Designing a minibinder for a bacterial ester cyclase

The target was a bacterial ester cyclase: MKSNKEIVIDYSKAVWGDRNLSVIDQLVAQDAKIHSPFNTVQGSETMRGIVEKWLAAFPDLAITWEEFIAEGSRVVSRWSAIGTHLGGFFDTKPTYREVRYSGVTIYHLEKGKIVDYRALVDMHAILSQLEEYDSIESALES

The starting minibinder was: GEITRRQAVSVLAEAMDLYQLLMLENGDEDETKQEVLDFGVKKLRERGASEKQVARYEKFYWRLMQ

Computed backbone of the complex, before any changes:
Amino acid sequence: MKSNKEIVIDYSKAVWGDRNLSVIDQLVAQDAKIHSPFNTVQGSETMRGIVEKWLAAFPDLAITWEEFIAEGSRVVSRWSAIGTHLGGFFDTKPTYREVRYSGVTIYHLEKGKIVDYRALVDMHAILSQLEEYDSIESALES
Amino acid sequence: GEITRRQAVSVLAEAMDLYQLLMLENGDEDETKQEVLDFGVKKLRERGASEKQVARYEKFYWRLMQ
Repeated sequence: MKSNKEIVIDYSKAVWGDRNLSVIDQLVAQDAKIHSPFNTVQGSETMRGIVEKWLAAFPDLAITWEEFIAEGSRVVSRWSAIGTHLGGFFDTKPTYREVRYSGVTIYHLEKGKIVDYRALVDMHAILSQLEEYDSIESALES
Repeated sequence: GEITRRQAVSVLAEAMDLYQLLMLENGDEDETKQEVLDFGVKKLRERGASEKQVARYEKFYWRLMQ
């Protein structure tokens, strides 16, 4: 029987390391609350969409899992990431810049499934490292 | 006036950080998104953004935060 910590470690490596997104359907509850840096959405299908957007923007995304801390029904991961901006993240043109950022994700599990997922991402690091974010730059300049 | 590209991106980055922090308090999402927009717009104007720049920032903000 896997602990909540082991479940989150396995989820993290499968989804973000192996790009095995079917694990989302298995481990994220259909009505889970997903708190992203941009919005709060609901459901495993919506979660798959969020992951796909990140991986489209940074296809080479490599995450280092710095630590996992678990207590009861909660697991926290602290991580750092590096990726090359090759996609239309936020509908912007690719910048081809390497970005480094970090974050913390807080998981709430019930009966071995993720029912609440909250990612806190250093968006300032991402945005400041992109040399050209055409849609941002164009939208803000006249 | 107008603001630079760097100033505008800095405001957006601050707004994104603020959104995440305020949502930790389990606030209403729609109210928080509006509050964060108001914060960003105020910052843009304080830094000398034109109304055209403000309007473009608002359009981009809502597209991003949908």

Every structure and outcome here was computed rather than measured, so each effect on binding is at best an educated guess.

Trial 1. The binder swaps A13G+M16L gave a predicted gain, and this design became the reference, the best so far and the base for further swaps. In helix 1, A13 had rested against the target's H124 and L127, which glycine only grazed, while L16 kept methionine's contacts with target F38 and M123. Binder S10 gained a hydrogen bond to target H124, and binder D17 bonded to the backbone of target M123 and H124. Losing a methyl group may have let the helix settle closer, though neither swap was tested alone.

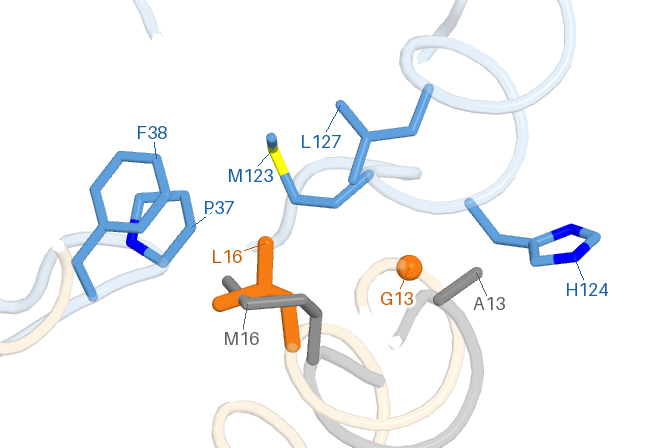
A13G+M16L near target F38, M123, H124 and L127, with old side chains in gray, new ones in orange and target residues in blue. In every panel, a dashed line is a polar contact in that particular model; the discussion ignores those that don't recur across predictions.

Trial 2. L64F+Q66N was expected to hurt. In helix 3, phenylalanine met the same target rings as leucine, F38 and F90. At the binder's tip, a backbone hydrogen bond to target N39 faded to a light touch. Either the bulkier ring or the lost bond could have been responsible, and both swaps were dropped.

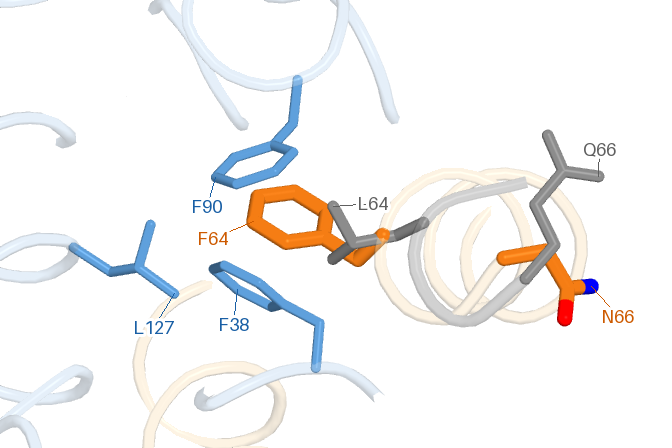
L64F+Q66N with target F38, F90 and L127.

Trial 3. G13R brought a large predicted loss. Glycine had sat just within reach of target M123, H124 and L127, and with arginine there the model could not place the binder reliably. A long, charged side chain probably had no room at that spot.

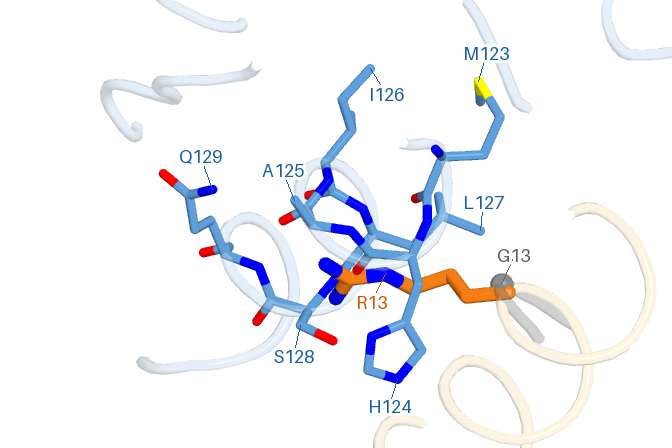
G13R, laid onto the reference's pose, with target residues including M123, H124 and L127.

Trial 4. With R6K+L12Q, the design was far less likely to bind, by the model. In helix 1, R6 had leaned on target E132 and hydrogen-bonded to its backbone, whereas lysine found no lasting partner. Q12 still met target L127 and also reached Y133 and I136, which may have buried a polar amide among greasy neighbors. Binder R5 lost its salt bridge to target E131, and binder E29 and K33 no longer rested on target N39.

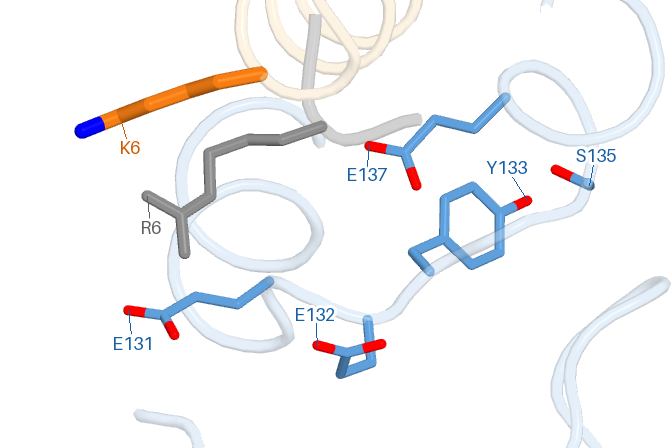
R6K beside target E131, E132 and Y133.

Trial 5. G13Y was expected to hurt badly. Glycine's light contacts with target M123, H124 and L127 again gave way to an uncertain binding arrangement. Tyrosine is uncharged, so bulk was the likelier problem that it shared with arginine.

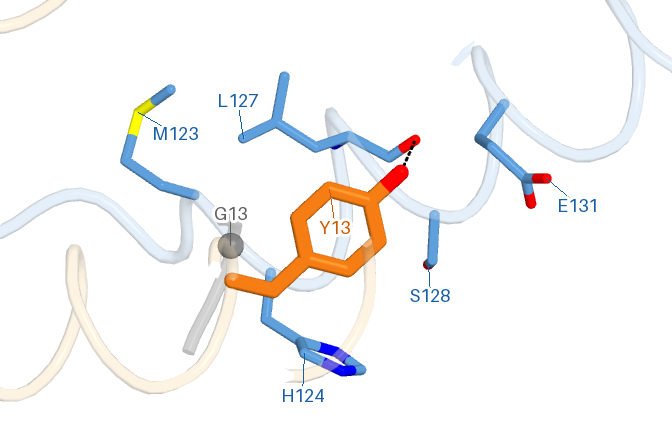
G13Y with target M123, H124 and L127.

Trial 6. R5N+L12G came out as a predicted loss. Both swaps shortened side chains on helix 1: asparagine gave up R5's salt bridge to target E131, and glycine hardly reached target L127, where leucine had nestled. Binder S10 also lost its hydrogen bond to target H124. The cost could have come from charge, hydrophobic contact or a floppier helix.

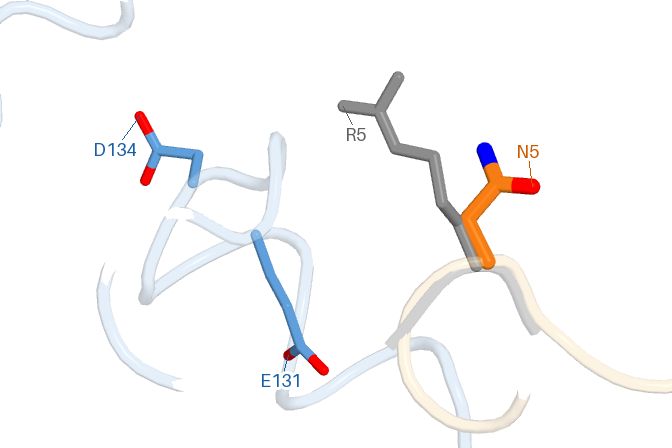
R5N near target E131 and D134.

Trial 7. D17N was expected to help, and it joined A13G+M16L in the new reference. This helix 1 aspartate had held a negative charge close to another, the target's D122. Asparagine, similar in size but neutral, hydrogen-bonded to D122 and kept the bond to target M123's backbone, though not to H124's. Turning repulsion into attraction probably explained the gain. Elsewhere, binder V9 and F60 picked up target I136 and A139, respectively, and binder R5 traded its salt bridge with target E131 for contact with E137.

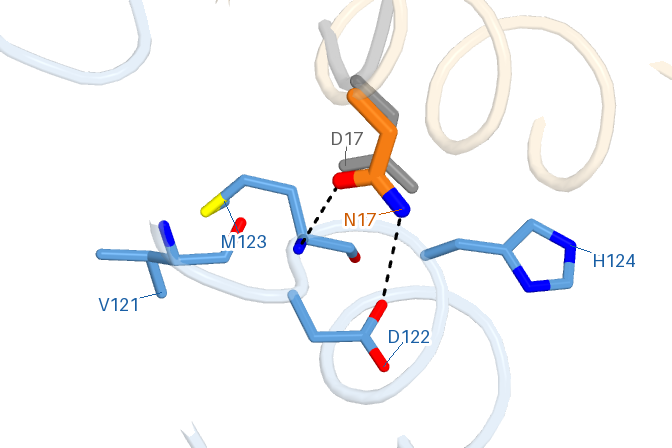
D17N with target V121, D122, M123 and H124.

Trial 8. Y57F left the prediction essentially unchanged and was not kept. Neither ring at this helix 3 position stayed in contact with the target, so the hydroxyl apparently had no job at the interface.

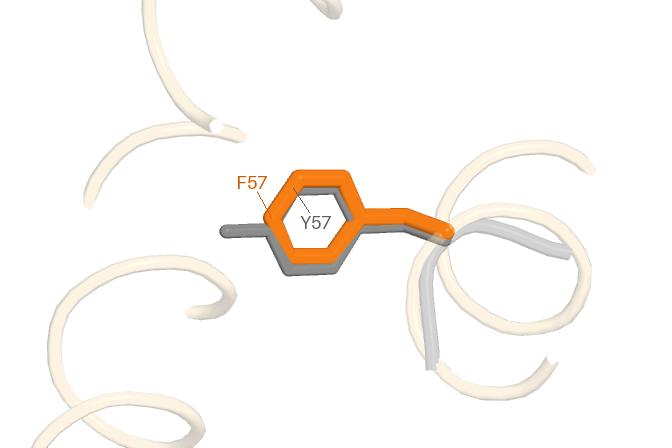
Y57F, with no target residue close enough to draw.

Trial 9. K43Q+Y57F was about as likely to bind as the reference, by the model. Position 43, in helix 2, had no regular target partner before or after, and F57 merely brushed target L140. Binder L64 slipped off target F38 without an evident net cost.

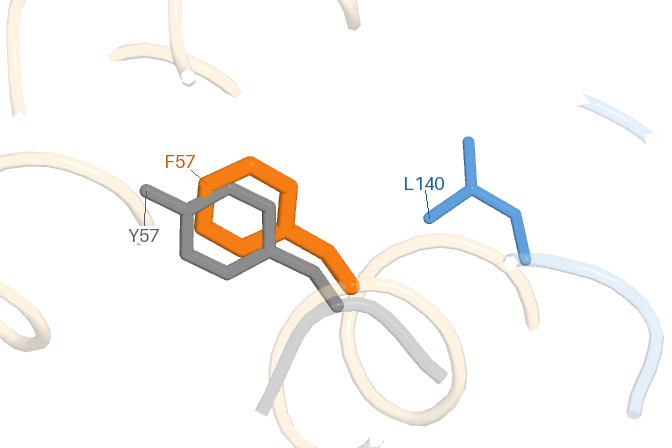
Y57F near target L140.

Trial 10. E14L produced neither a predicted gain nor a loss. Leucine in helix 1 lay against target H124, which glutamate had only skimmed. Binder R5 added a salt bridge to target D134, and binder N17 drew against target D122 and bonded to H124's backbone. The contacts did not explain why these additions brought no benefit, and the reference stayed.

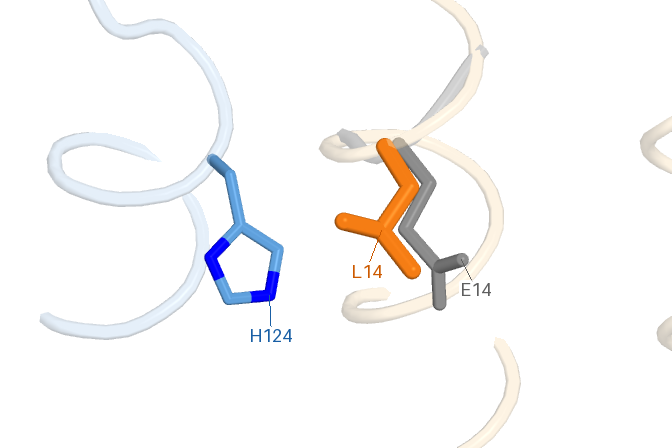
E14L beside target H124.

Trial 11. E2G was expected to make little difference. In the loop at the binder's start, neither glutamate nor glycine engaged the target consistently.

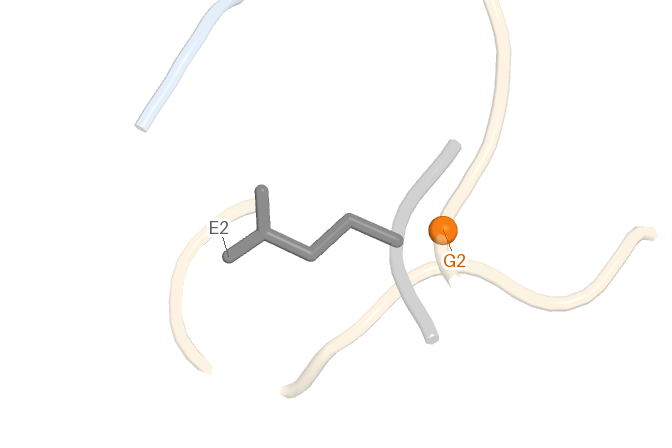
E2G, with no target residue within drawing range.

Trial 12. Y19K+E29D led to a large predicted loss. The ring of Y19 in helix 1 had covered target P37, F38 and N39, while lysine offered only a hydrogen bond to F38's backbone. In helix 2, E29 had lain against target N39 and T40 and bonded to T40's backbone, all of which the shorter aspartate lost. Binder K33 and L64 also left target N39 and F38, respectively. New contacts, including binder M23 on target N39, apparently could not repair this patch.

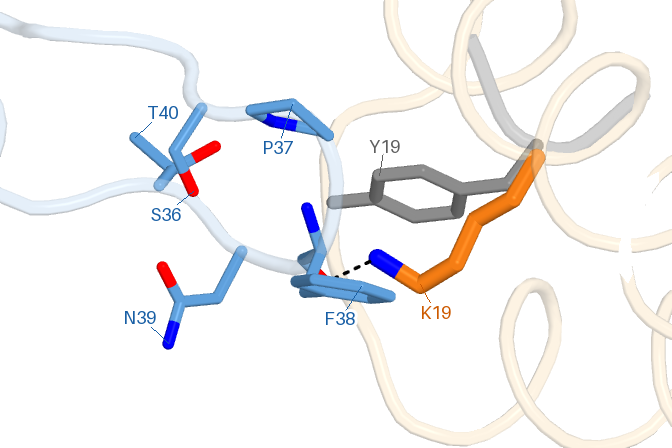
Y19K along target S36 to T40.

Trial 13. R6Y+L24F made binding less likely, by the model. Near the start of helix 1, tyrosine stayed against target E131 but lacked arginine's complementary charge. At the far end, F24 met target I106 and R118 in place of L120, which binder L21 now touched. The lost charge or the ring's different fit might have been to blame.

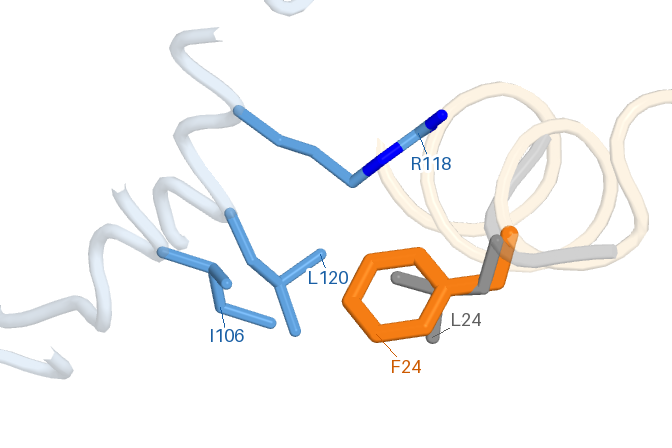
L24F with target I106, R118 and L120.

Trial 14. For G13P+E14M, the predicted loss was large. Proline pressed on target H124 and L127, while M14, like glutamate, scarcely met H124. Binder V9 lost target L127, and binder S10 lost its hydrogen bond to target H124. Proline was the likelier culprit, since it adds bulk and disrupts helices, but it was not tested alone.

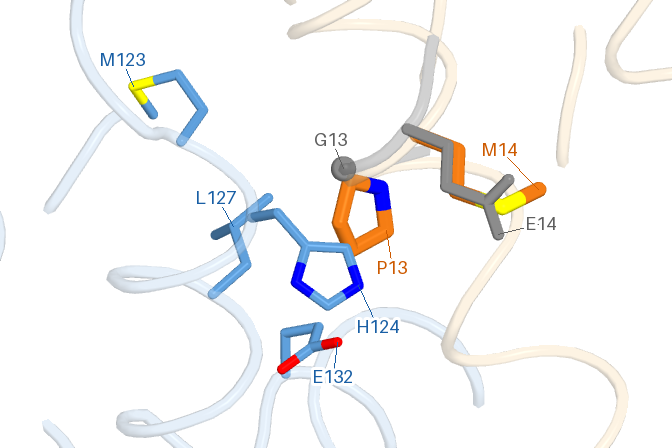
G13P+E14M near target M123, H124 and L127.

Trial 15. G40A was expected neither to help nor to hurt. Alanine generally suits a helix better than glycine, but this helix 2 position had no persistent target contact with either.

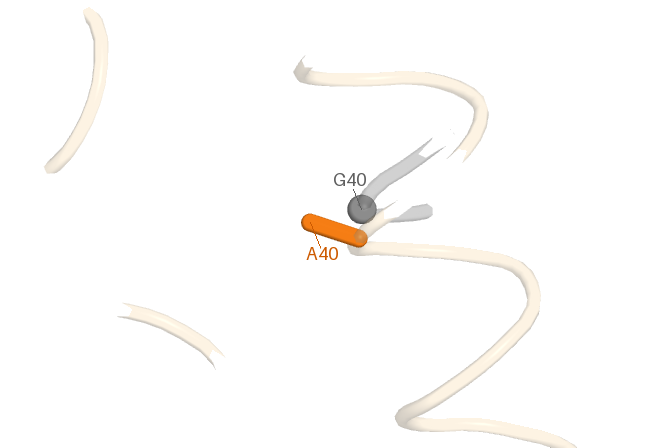
G40A, with no target residue near enough to show.

Trial 16. Q66N alone left predicted binding about where it was. Both amides only grazed target N39. That cast suspicion on L64F in trial 2, although Q66 in that earlier reference had a hydrogen bond to lose.

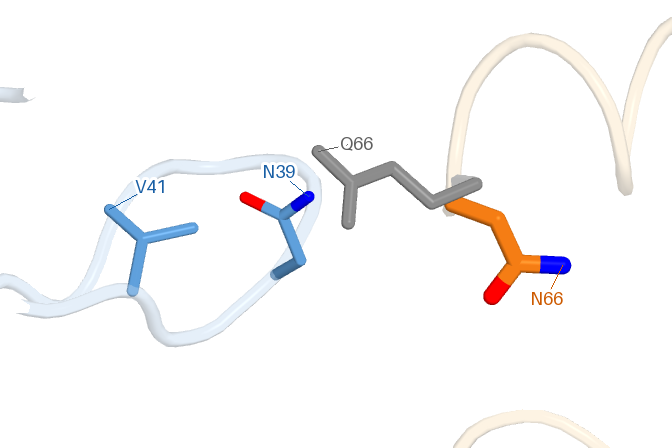
Q66N near target N39 and V41.

Trial 17. S10A+M65Q was a predicted loss. Alanine in helix 1 lacked the hydroxyl for S10's hydrogen bond to target H124. In helix 3, glutamine remained on target F38 but offered the ring a more polar partner than methionine. Binder V9 and L64 also lost target I136 and F38, respectively. Either swap could have contributed.

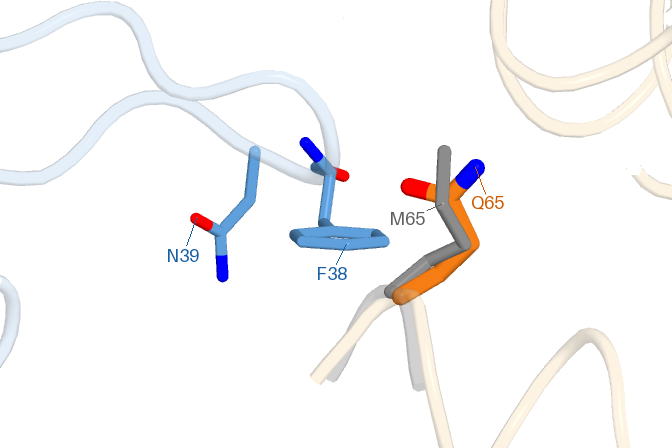
M65Q beside target F38 and N39.

Trial 18. Y19F made no appreciable predicted difference and was not kept. Phenylalanine covered target P37, F38 and N39 as tyrosine had, and binder E29 gained a hydrogen bond to target T40. The ring seemed to matter more than its hydroxyl.

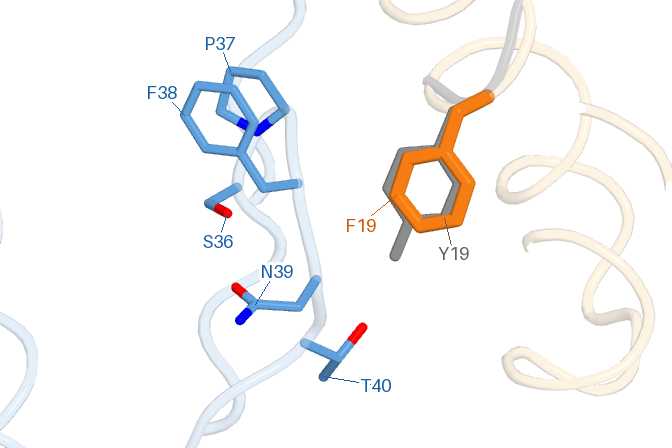
Y19F along target S36 to T40.

The best design was the reference from trial 7, carrying A13G+M16L+D17N. By the model, it was far more likely to bind than the start, and its interface was predicted with confidence.

Its sequence was: GEITRRQAVSVLGEALNLYQLLMLENGDEDETKQEVLDFGVKKLRERGASEKQVARYEKFYWRLMQ

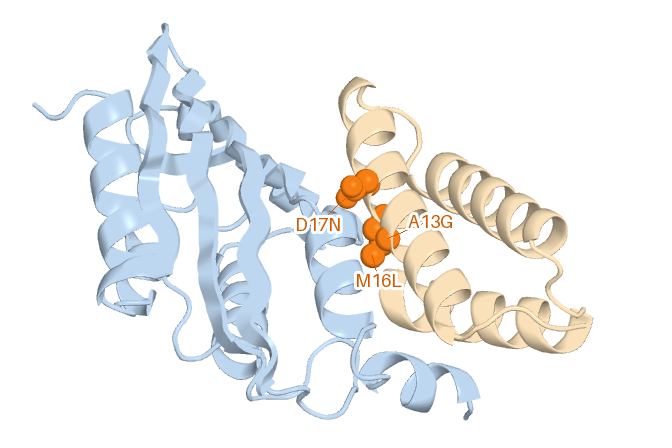
The final complex, with the target in pale blue, the binder in pale orange and A13G+M16L+D17N as orange spheres.

The predictions favored a binder whose first helix lay close along target D122 to L127. The clearest lessons came from single swaps: glycine at binder position 13, where room appeared scarce, and a neutral hydrogen-bonding asparagine at 17, facing target D122. Around them, the best design placed hydrophobic V9 and L12 on target L127, L16 on target F38 and M123, and Q20 and L24 on target L120, with S10 bonding to target H124.

Two flanking patches completed the modelled interface, though the evidence there came mostly from paired swaps. Target P37 to T40 was best served by an aromatic ring at binder position 19, glutamate's reach at 29, and leucine and methionine at 64 and 65. The target's acidic E131, E137 and E141 suited arginines at binder positions 5 and 6. Binder positions 2, 14, 40, 43, 57 and 66 tolerated at least one swap without gain. The predictions argued against bulk or proline at 13 and a negative charge at 17 and, more tentatively, against shrinking the binder's hydrophobic contacts, making them polar, or replacing its leucines at 24 and 64 with rings.